Nanobody replacements against a plasmid stabilization system protein

The target, a plasmid stabilization system protein from candidate-phyla bacteria: MRESKSVEYSNQFTKQLKKASIKIKKAFLRRRQLFIQNPQHPLLKNHSLVGELAGLSSFNVTGDWRAVFKEEINKITFVALGTHSQLYR

The starting nanobody: QVQLQESGGGLVQAGGSLRLSCAASAAIFRRFFMGWYRQAPGKERAAAAAALGGTQVFAADSVKGRFTISRDNAKNTVYLQMNSLKPEDTAVYYCAAGSLERGSREYWGQGTQVTVSS

Folding the sequences together gives this model.
Amino acid sequence: MRESKSVEYSNQFTKQLKKASIKIKKAFLRRRQLFIQNPQHPLLKNHSLVGELAGLSSFNVTGDWRAVFKEEINKITFVALGTHSQLYR
Amino acid sequence: QVQLQESGGGLVQAGGSLRLSCAASAAIFRRFFMGWYRQAPGKERAAAAAALGGTQVFAADSVKGRFTISRDNAKNTVYLQMNSLKPEDTAVYYCAAGSLERGSREYWGQGTQVTVSS
């Protein structure tokens, strides 16, 4: 099931990542790599968002931090990064 | 009890604008991912734009730069501003709410028709 998919980042995601601490930046990169290798790895808790909202899914970065992404056949686009409370604000 | 209620649909000329509104109960509004979906004739329902909190996190390629989702927390209302409308934007537009957490309920409005004539 390994697929060659391009990875893209929305402008919003890029801004959120730039504002995040070094710890969060490193954690995201490690979890993104883990996701590419094994999207169902238990640490990720990867799941589709309820209601199949635009094909959106999330995985855990560290602690209460989540990365939200859209997955298409040949492309993954990261669209939001933040703590649970930041993402619902 | 009504959870999501759309308004603002109608008939508009190509190139025109419309603003759709979705009023949500307070219990849904602050805890849910909000989005606008559309279903064109003969097509499956597809996401048009979505916001998490007060920030747009998604817009379909076909509407990028033309549609903007926004929200007014004081009114528990999400808007879809639709500019530069094209006949292919003709669809029933639905407001929907969903959670970032597994197992949560989802909520849908009844839909509002948008028709774009040339």
């Amino acid at each position: 099931m390994r697929e060659s998919k391009s990875v893209e980042y929305s402008n919003q995601f890029t801004k959120q990542l730039k504002k995040a601490s070094i710890k969060i930046k490193k954690a995201f990169l490690r979890r993104r790599q883990l996701f590419i290798q094994n999207p169902q790895h238990p640490l990720l808790k990867n799941h589709s968002l309820v209601g199949e909202l635009a094909g959106l899914s999330s995985f855990n970065v560290t602690g209460d931090w989540r990365a939200v992404f859209k997955e298409e056949i040949n492309k993954i686009t990261f669209v939001a990064l933040g703590t649970h409370s930041q993402l619902y604000r | 009890q009504v959870q999501l209620q759309e308004s603002g649909g109608g008939l508009v000329q190509a190139g025109g604008s419309l603003r759709l509104s979705c009023a949500a109960s307070a219990a849904i509004f602050r805890r849910f991912f909000m989005g606008w979906y559309r279903q064109a004739p003969g097509k499956e329902r597809a996401a048009a734009a979505a916001a998490l909190g007060g920030t747009q996190v998604f817009a379909a390629d076909s509407v990028k730069g033309r549609f903007t989702i926004s929200r007014d927390n004081a009114k528990n209302t999400v808007y879809l501003q639709m500019n530069s409308l094209k006949p292919e934007d003709t669809a029933v537009y639905y407001c929907a709410a969903g959670s970032l957490e597994r197992g949560s309920r989802e909520y849908w409005g009844q839909g509002t028709q948008v028709t774009v004539s040339s």

The site spans the target's loop around H47 to A54, strand residues including L56, R66 and V79, helical Q12, and the C-terminal stretch from H84 to R89. At the outset, the binder's CDR1 rests F33 on the target's L49, L53 and L56, while CDR2 and CDR3 both reach its L87 and Y88. Numbering is sequential along each chain, not by an antibody scheme.

Nothing here is measured in the lab: structures and outcomes alike are predictions. Each trial makes replacements in the best design so far, the incumbent, and is judged against it.

1. F33N, G54N and E106I appear, in the model, to compromise binding. No reliable pose emerges, so we can only infer the cause from the incumbent. Asparagine is a poor stand-in for a ring lying on the target's leucines, and the other replacements alter residues that hydrogen-bond to the target's R89 and G51.

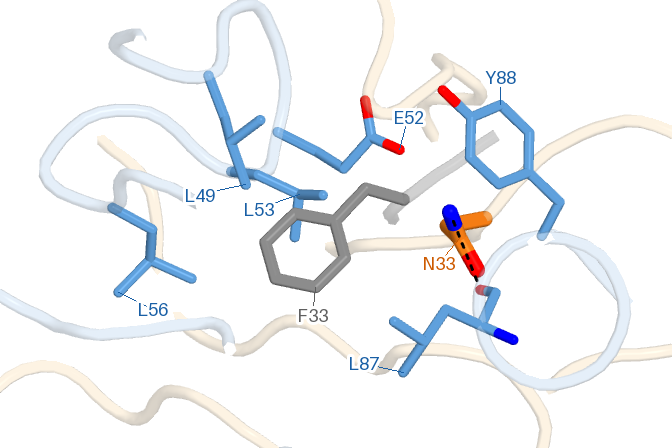
F33N beside target L49, L53 and L56, with the old side chain gray, the new one orange and target residues blue. Here and below, any dashes link polar atoms that lie close in one sampled model; the text follows the consensus of the predictions, so the two can differ.

2. The R30G, R31W, G53W and V57I variant is predicted to underperform the incumbent, and cannot be placed confidently. The binder's G53 lies just off the target's L87 to R89, where an indole may not fit. The arginines only graze target Y88, while V57 rests on target V79.

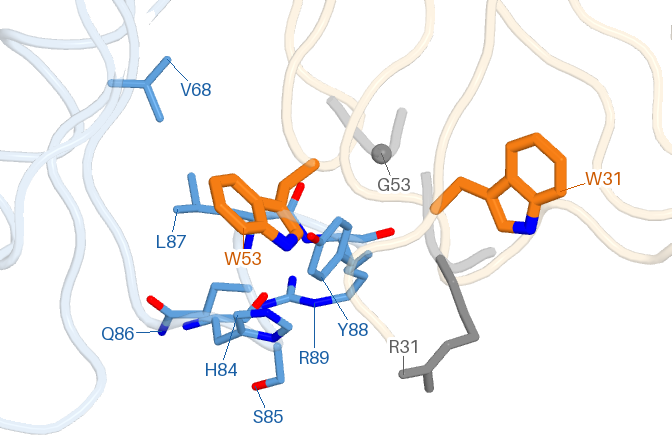
G53W and R31W laid onto the earlier pose, near target H84 to R89.

3. The model suggests that F33Y with G98S leaves affinity lower than before. The pose becomes uncertain. Each replacement adds a hydroxyl near greasy surface, at the target's leucines and V50 respectively, and the two effects cannot be separated here.

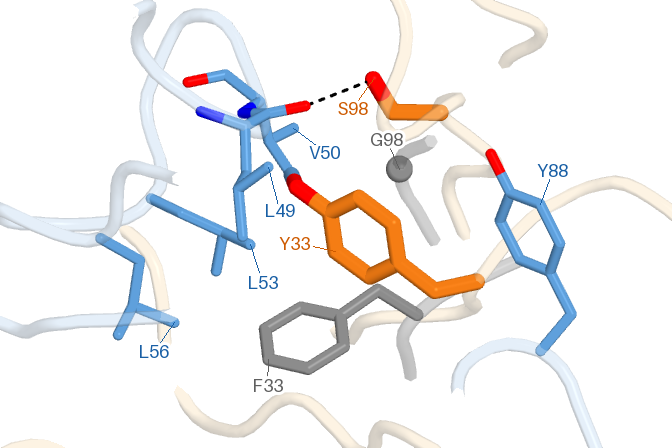
F33Y and G98S near target L49, V50, L53 and L56.

4. Under R30G, F33N, G54N and S99R, predicted binding is impaired. Again there is no dependable pose. Both asparagines recur from trial 1, making them suspects, although a long, charged arginine beside the target's L49 and Y88 could also be awkward.

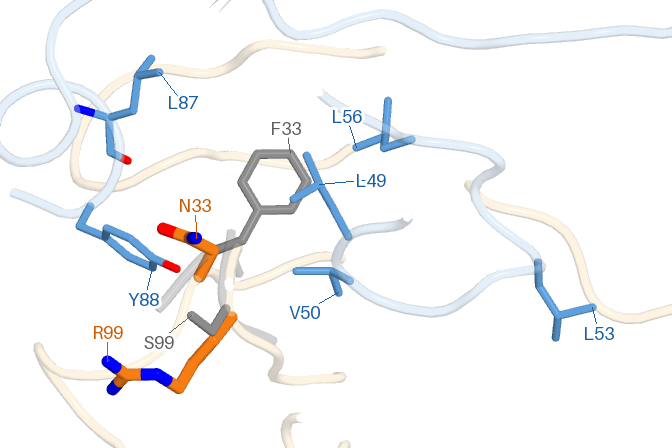
F33N and S99R near target L49, L53 and Y88.

5. L52E, T55M, L100F and S104R appear to weaken modelled binding. The complex is not convincingly placed. The binder's L52 and L100 both lean on the target's L87 and Y88, so a charge at one and a rigid ring at the other plausibly disrupt that nonpolar contact.

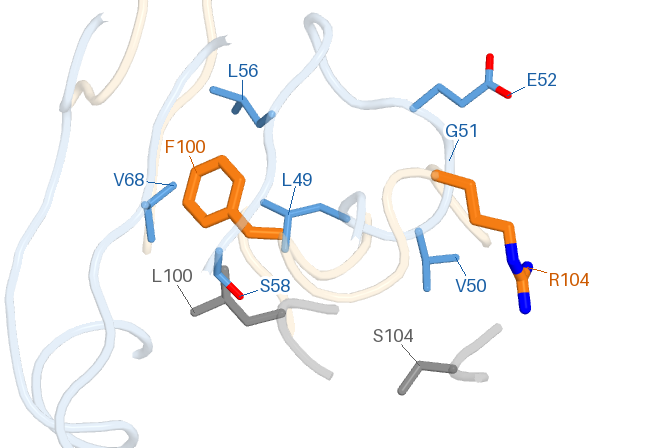
L100F and S104R laid onto the earlier pose, near target L49 to E52, S58 and V68.

6. With R31L, F32S, F33V and S104G, computed binding parallels the incumbent's, and the replacements are not kept. The binder's V33 retains target L49 and trades L53 and L56 for V50, so a smaller hydrophobe seems to suffice. Positions 31, 32 and 104 have little contact to lose.

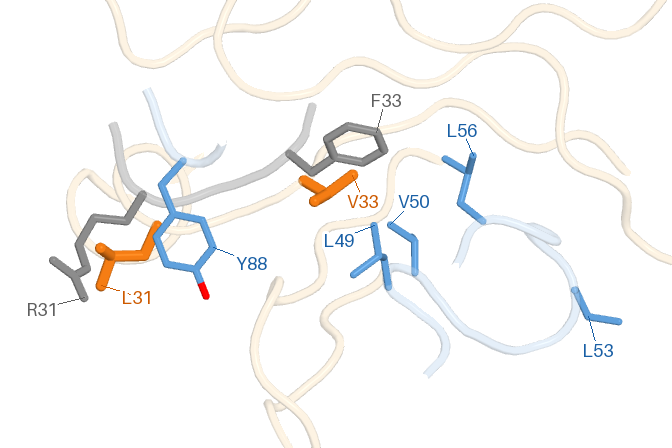
F33V and R31L near target L49, V50 and Y88.

7. The model suggests that A50V, L52V, E101D and R102S leave affinity far higher than before, and this variant becomes the incumbent. Where the binder's E101 only skimmed the surface, the shorter D101 forms a salt bridge with target R66 and a hydrogen bond to H84. The binder's V52 settles against target A80 and L87, its backbone bonding to Q12. Its V50 reaches target L56, which F33 relinquishes, and its S102 adds a backbone hydrogen bond to target H47. Shorter side chains may let the loops seat closer, but credit belongs to the set.

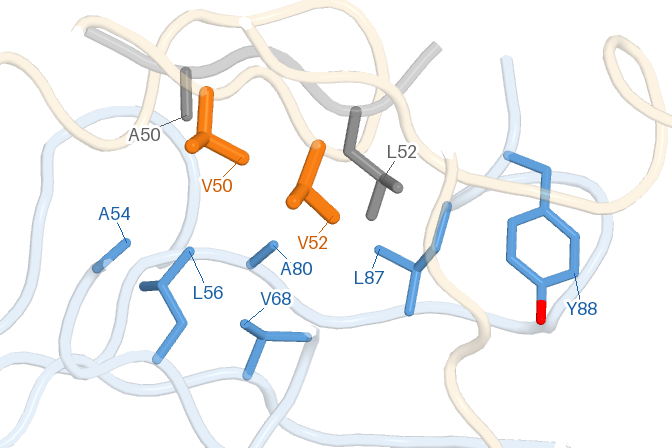
L52V and A50V near target L56, V68, A80 and L87.

8. Under F33Y and G98S, now on the new incumbent, predicted binding is severely impaired. As in trial 3, the pose is unreliable, so the revised interface does not rescue the pair. The binder's G98 sits at the edge of target V50 and Y88, perhaps with no space for a side chain.

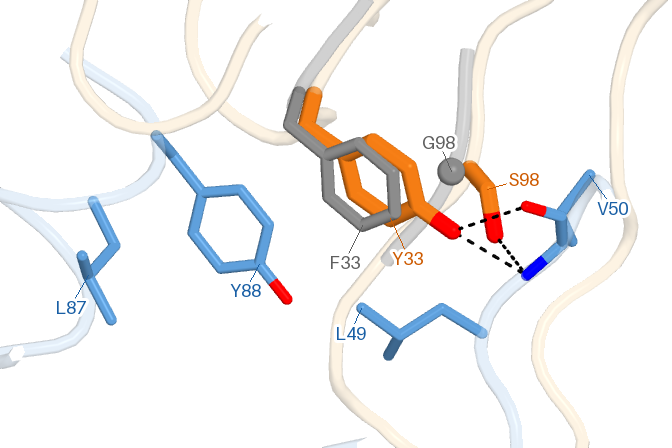
F33Y and G98S near target L49, V50 and Y88.

9. F32S, G98S and S99D appear to compromise modelled binding badly. No clear pose survives. F32S was tolerated in trial 6, which points toward CDR3: G98S recurs, and S99D puts a charge where the serine hydrogen-bonded to target Y88.

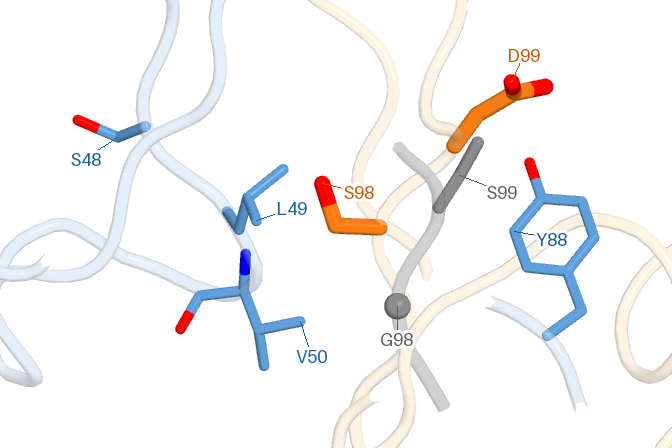
G98S and S99D near target S48, L49, V50 and Y88.

10. The R31W, V52A, T55S and L100Y variant is predicted to fall far short of the incumbent. The binder shifts, with W31 finding the target's Q16, W65 and Q86, and Y100 its V68 and A80. These contacts come at the expense of position 100's backbone bonds to target H47, S58 and Y88, and of the bonds from 52 and 55 to target Q12. Framework contacts go too.

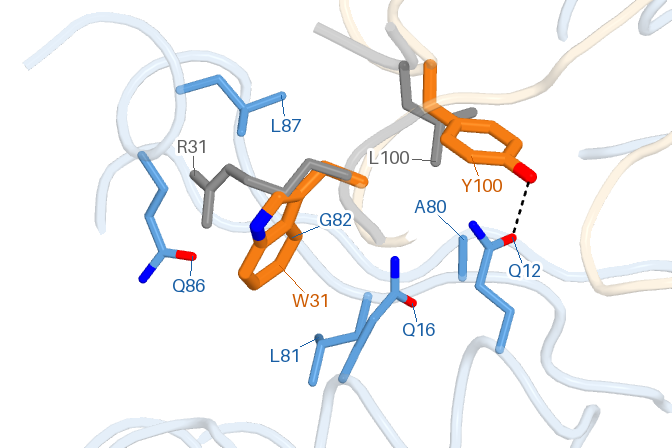
L100Y and R31W, with the old binder laid onto the new pose, near target Q16, A80 and Q86.

11. The model suggests that F29P, G53T and G98L leave affinity far lower than before. It offers no trustworthy pose. The incumbent's G53 bonds backbone to backbone with target L87, an approach that branched threonine could obstruct. G98 also gains bulk, and proline constrains CDR1.

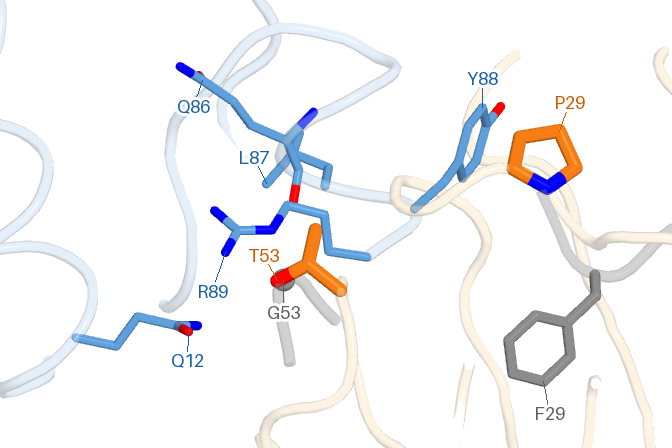
G53T and F29P laid onto the earlier pose, near target Q86 to R89.

12. Under R31E and F32I, predicted binding is greatly impaired. The pose is lost, although both original residues merely brush target Y88. The contacts do not explain this; the charge reversal or an altered loop shape might.

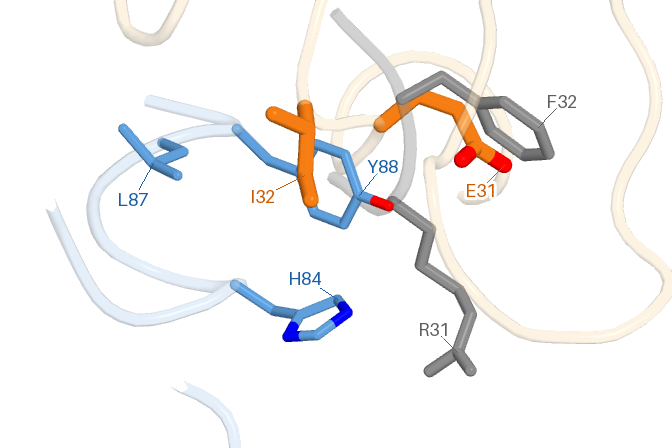
F32I and R31E laid onto the earlier pose, near target H84, L87 and Y88.

13. R31S, F32S and F33Y appear to boost modelled binding, and all are carried forward. The binder's Y33 keeps the ring's contact with target L49 and V50 and adds a hydrogen bond to that valine's backbone. The serines stay peripheral. Tyrosine is evidently acceptable here, which shifts suspicion in trials 3 and 8 toward G98S, though the smaller neighbours may also help it fit.

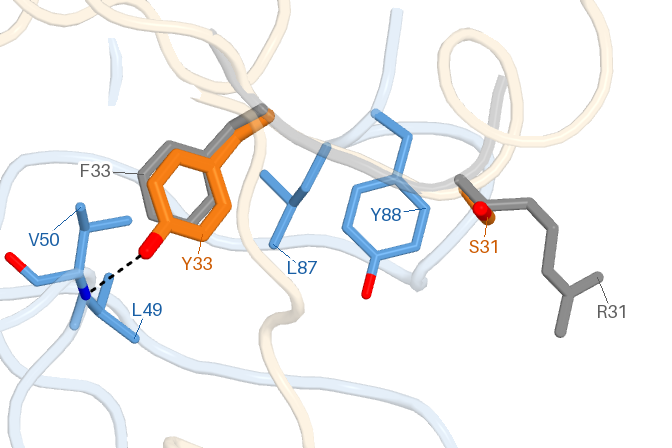
F33Y and R31S near target L49, V50 and Y88.

14. The Y33F, G53L and L100H variant is predicted to underperform the incumbent by a wide margin, with no settled pose. Phenylalanine served at 33 earlier, so the others are likelier causes. Leucine may crowd the backbone pairing with target L87, while histidine brings polarity to a position surrounded by the target's L49, L87 and Y88.

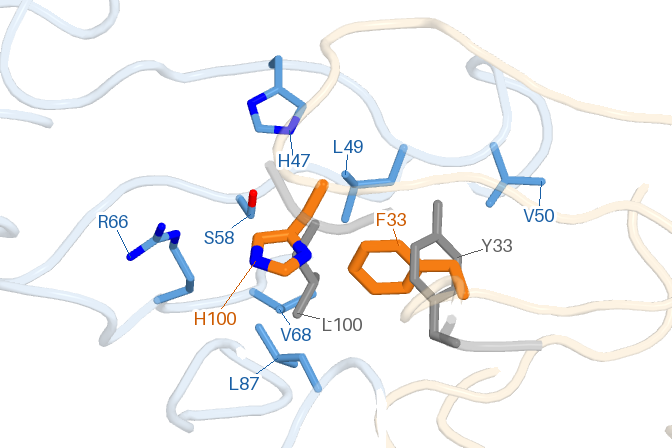
L100H and Y33F near target H47, L49, R66 and L87.

15. The model suggests that T55G and E106R leave affinity higher than before, making this the incumbent. The binder's E106 had been only loosely in touch with the target loop; R106 hydrogen-bonds to the backbone of target G51 and lies along G51 and E52. A positive charge should suit that acidic neighbour, though no salt bridge is seen. G55 holds target Q12 through its backbone, and framework N73 meets target R89, while Y33 loses its hydrogen bond. Neither replacement is tested alone.

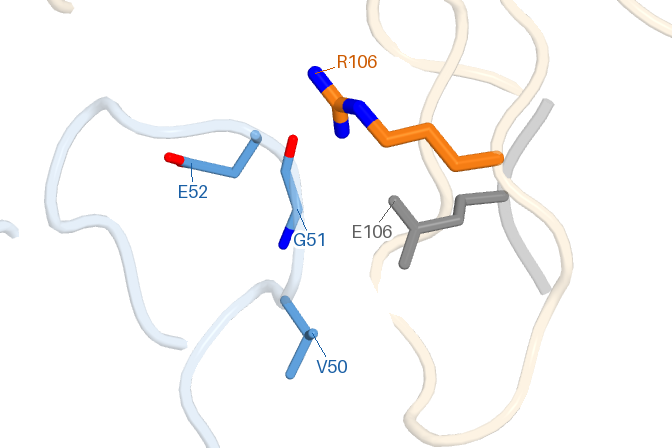
E106R beside target V50, G51 and E52.

16. Under V52L and V57Y, predicted binding is sharply impaired. The binder's Y57 touches target L56 and V79 just as valine did, but L52 leaves target L87 for V68. Both 52 and 55 lose their backbone bonds to target Q12, and the binder's A47 and F58 lift off target A54. The added bulk probably pushes CDR2 out of its seat.

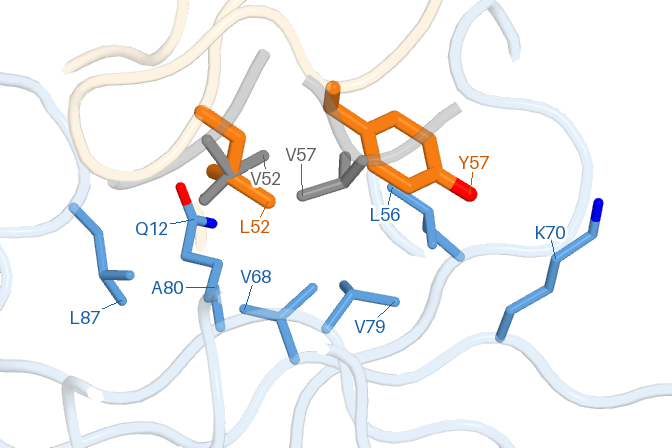
V52L and V57Y near target Q12, L56, V68, V79 and A80.

17. I28L, S31L, V52L and G54N appear to compromise modelled binding heavily. The pose is indeterminate. Positions 28 and 31 make little contact, so attention falls on the returning L52 and on the loss of G54, whose backbone pairs with target R89.

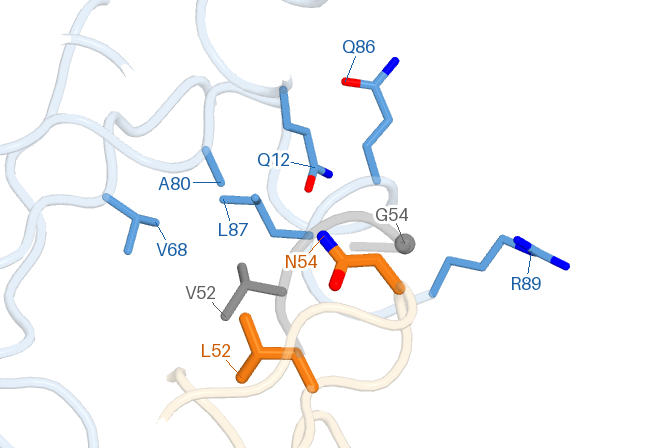
G54N and V52L near target Q12, A80, L87 and R89.

18. The F29Y, Y33N and D101P variant is predicted to bind far less well than the incumbent, and finds no credible pose. Proline cannot reproduce the aspartate's bonds to target R66 and H84. Asparagine removes the ring lying against target L49, E52 and Y88, and either loss might be enough.

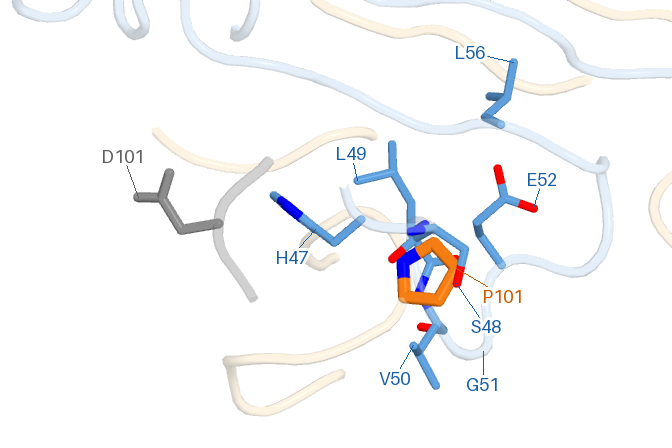
D101P laid onto the earlier pose, with target H47 to E52 and L56.

19. The model suggests that S32G and V57N leave affinity far lower than before. Placement is again uncertain. Asparagine puts a polar amide against the target's L56 and V79, a likely penalty, while glycine at peripheral position 32 may loosen CDR1.

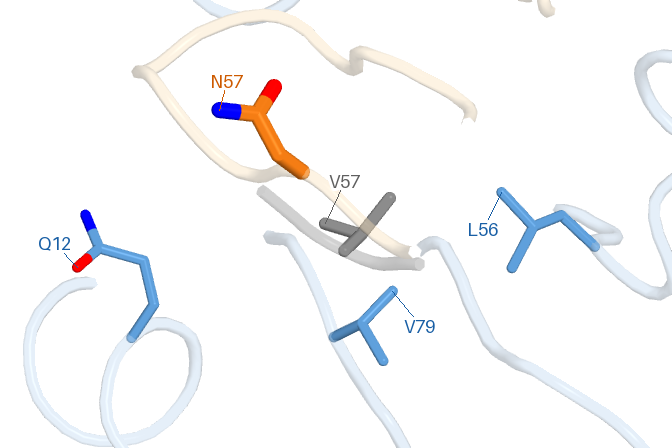
V57N near target Q12, L56 and V79.

The best design overall comes from trial 15, with a confident interface and predicted binding far above the start. It carries R31S, F32S, F33Y, A50V, L52V, T55G, E101D, R102S and E106R.

Its sequence: QVQLQESGGGLVQAGGSLRLSCAASAAIFRSSYMGWYRQAPGKERAAAAVAVGGGQVFAADSVKGRFTISRDNAKNTVYLQMNSLKPEDTAVYYCAAGSLDSGSRRYWGQGTQVTVSS

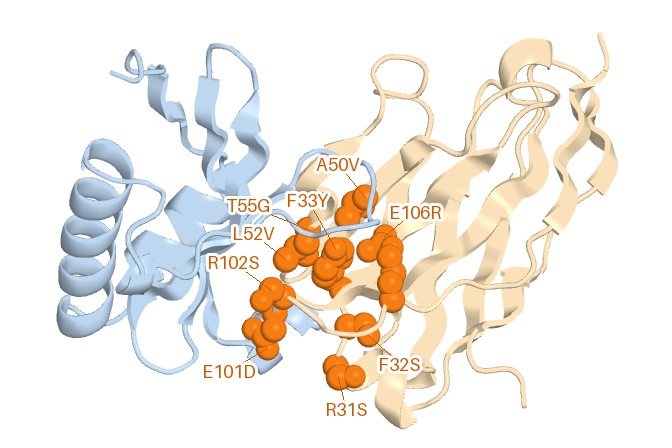
The final complex, target pale blue and binder pale orange, with side chains that differ from the start as orange spheres.

The predictions favor a binder that brings its backbone close to this target. In CDR2, that means glycines at 53 to 55, bonding to the target's L87, R89 and Q12, flanked by compact valines at 52 and 57 against its A80, L87, L56 and V79. In CDR3, they favor leucine at 100 against target L87 and Y88, aspartate at 101 for target R66 and H84, serine at 102 beside target H47, and arginine at 106 along target G51 and E52. Position 33 suits an aromatic or hydrophobic side chain over target L49, with small serines before it, while framework Y37, R45 and A47 cover target L53.

They disfavor side chains at the binder's 53, 54 and 98, rings at 100, asparagine at 33, and bulk or polarity at 52 and 57. Since replacements always came in groups, these preferences are inferences, firmest where the same pattern recurs.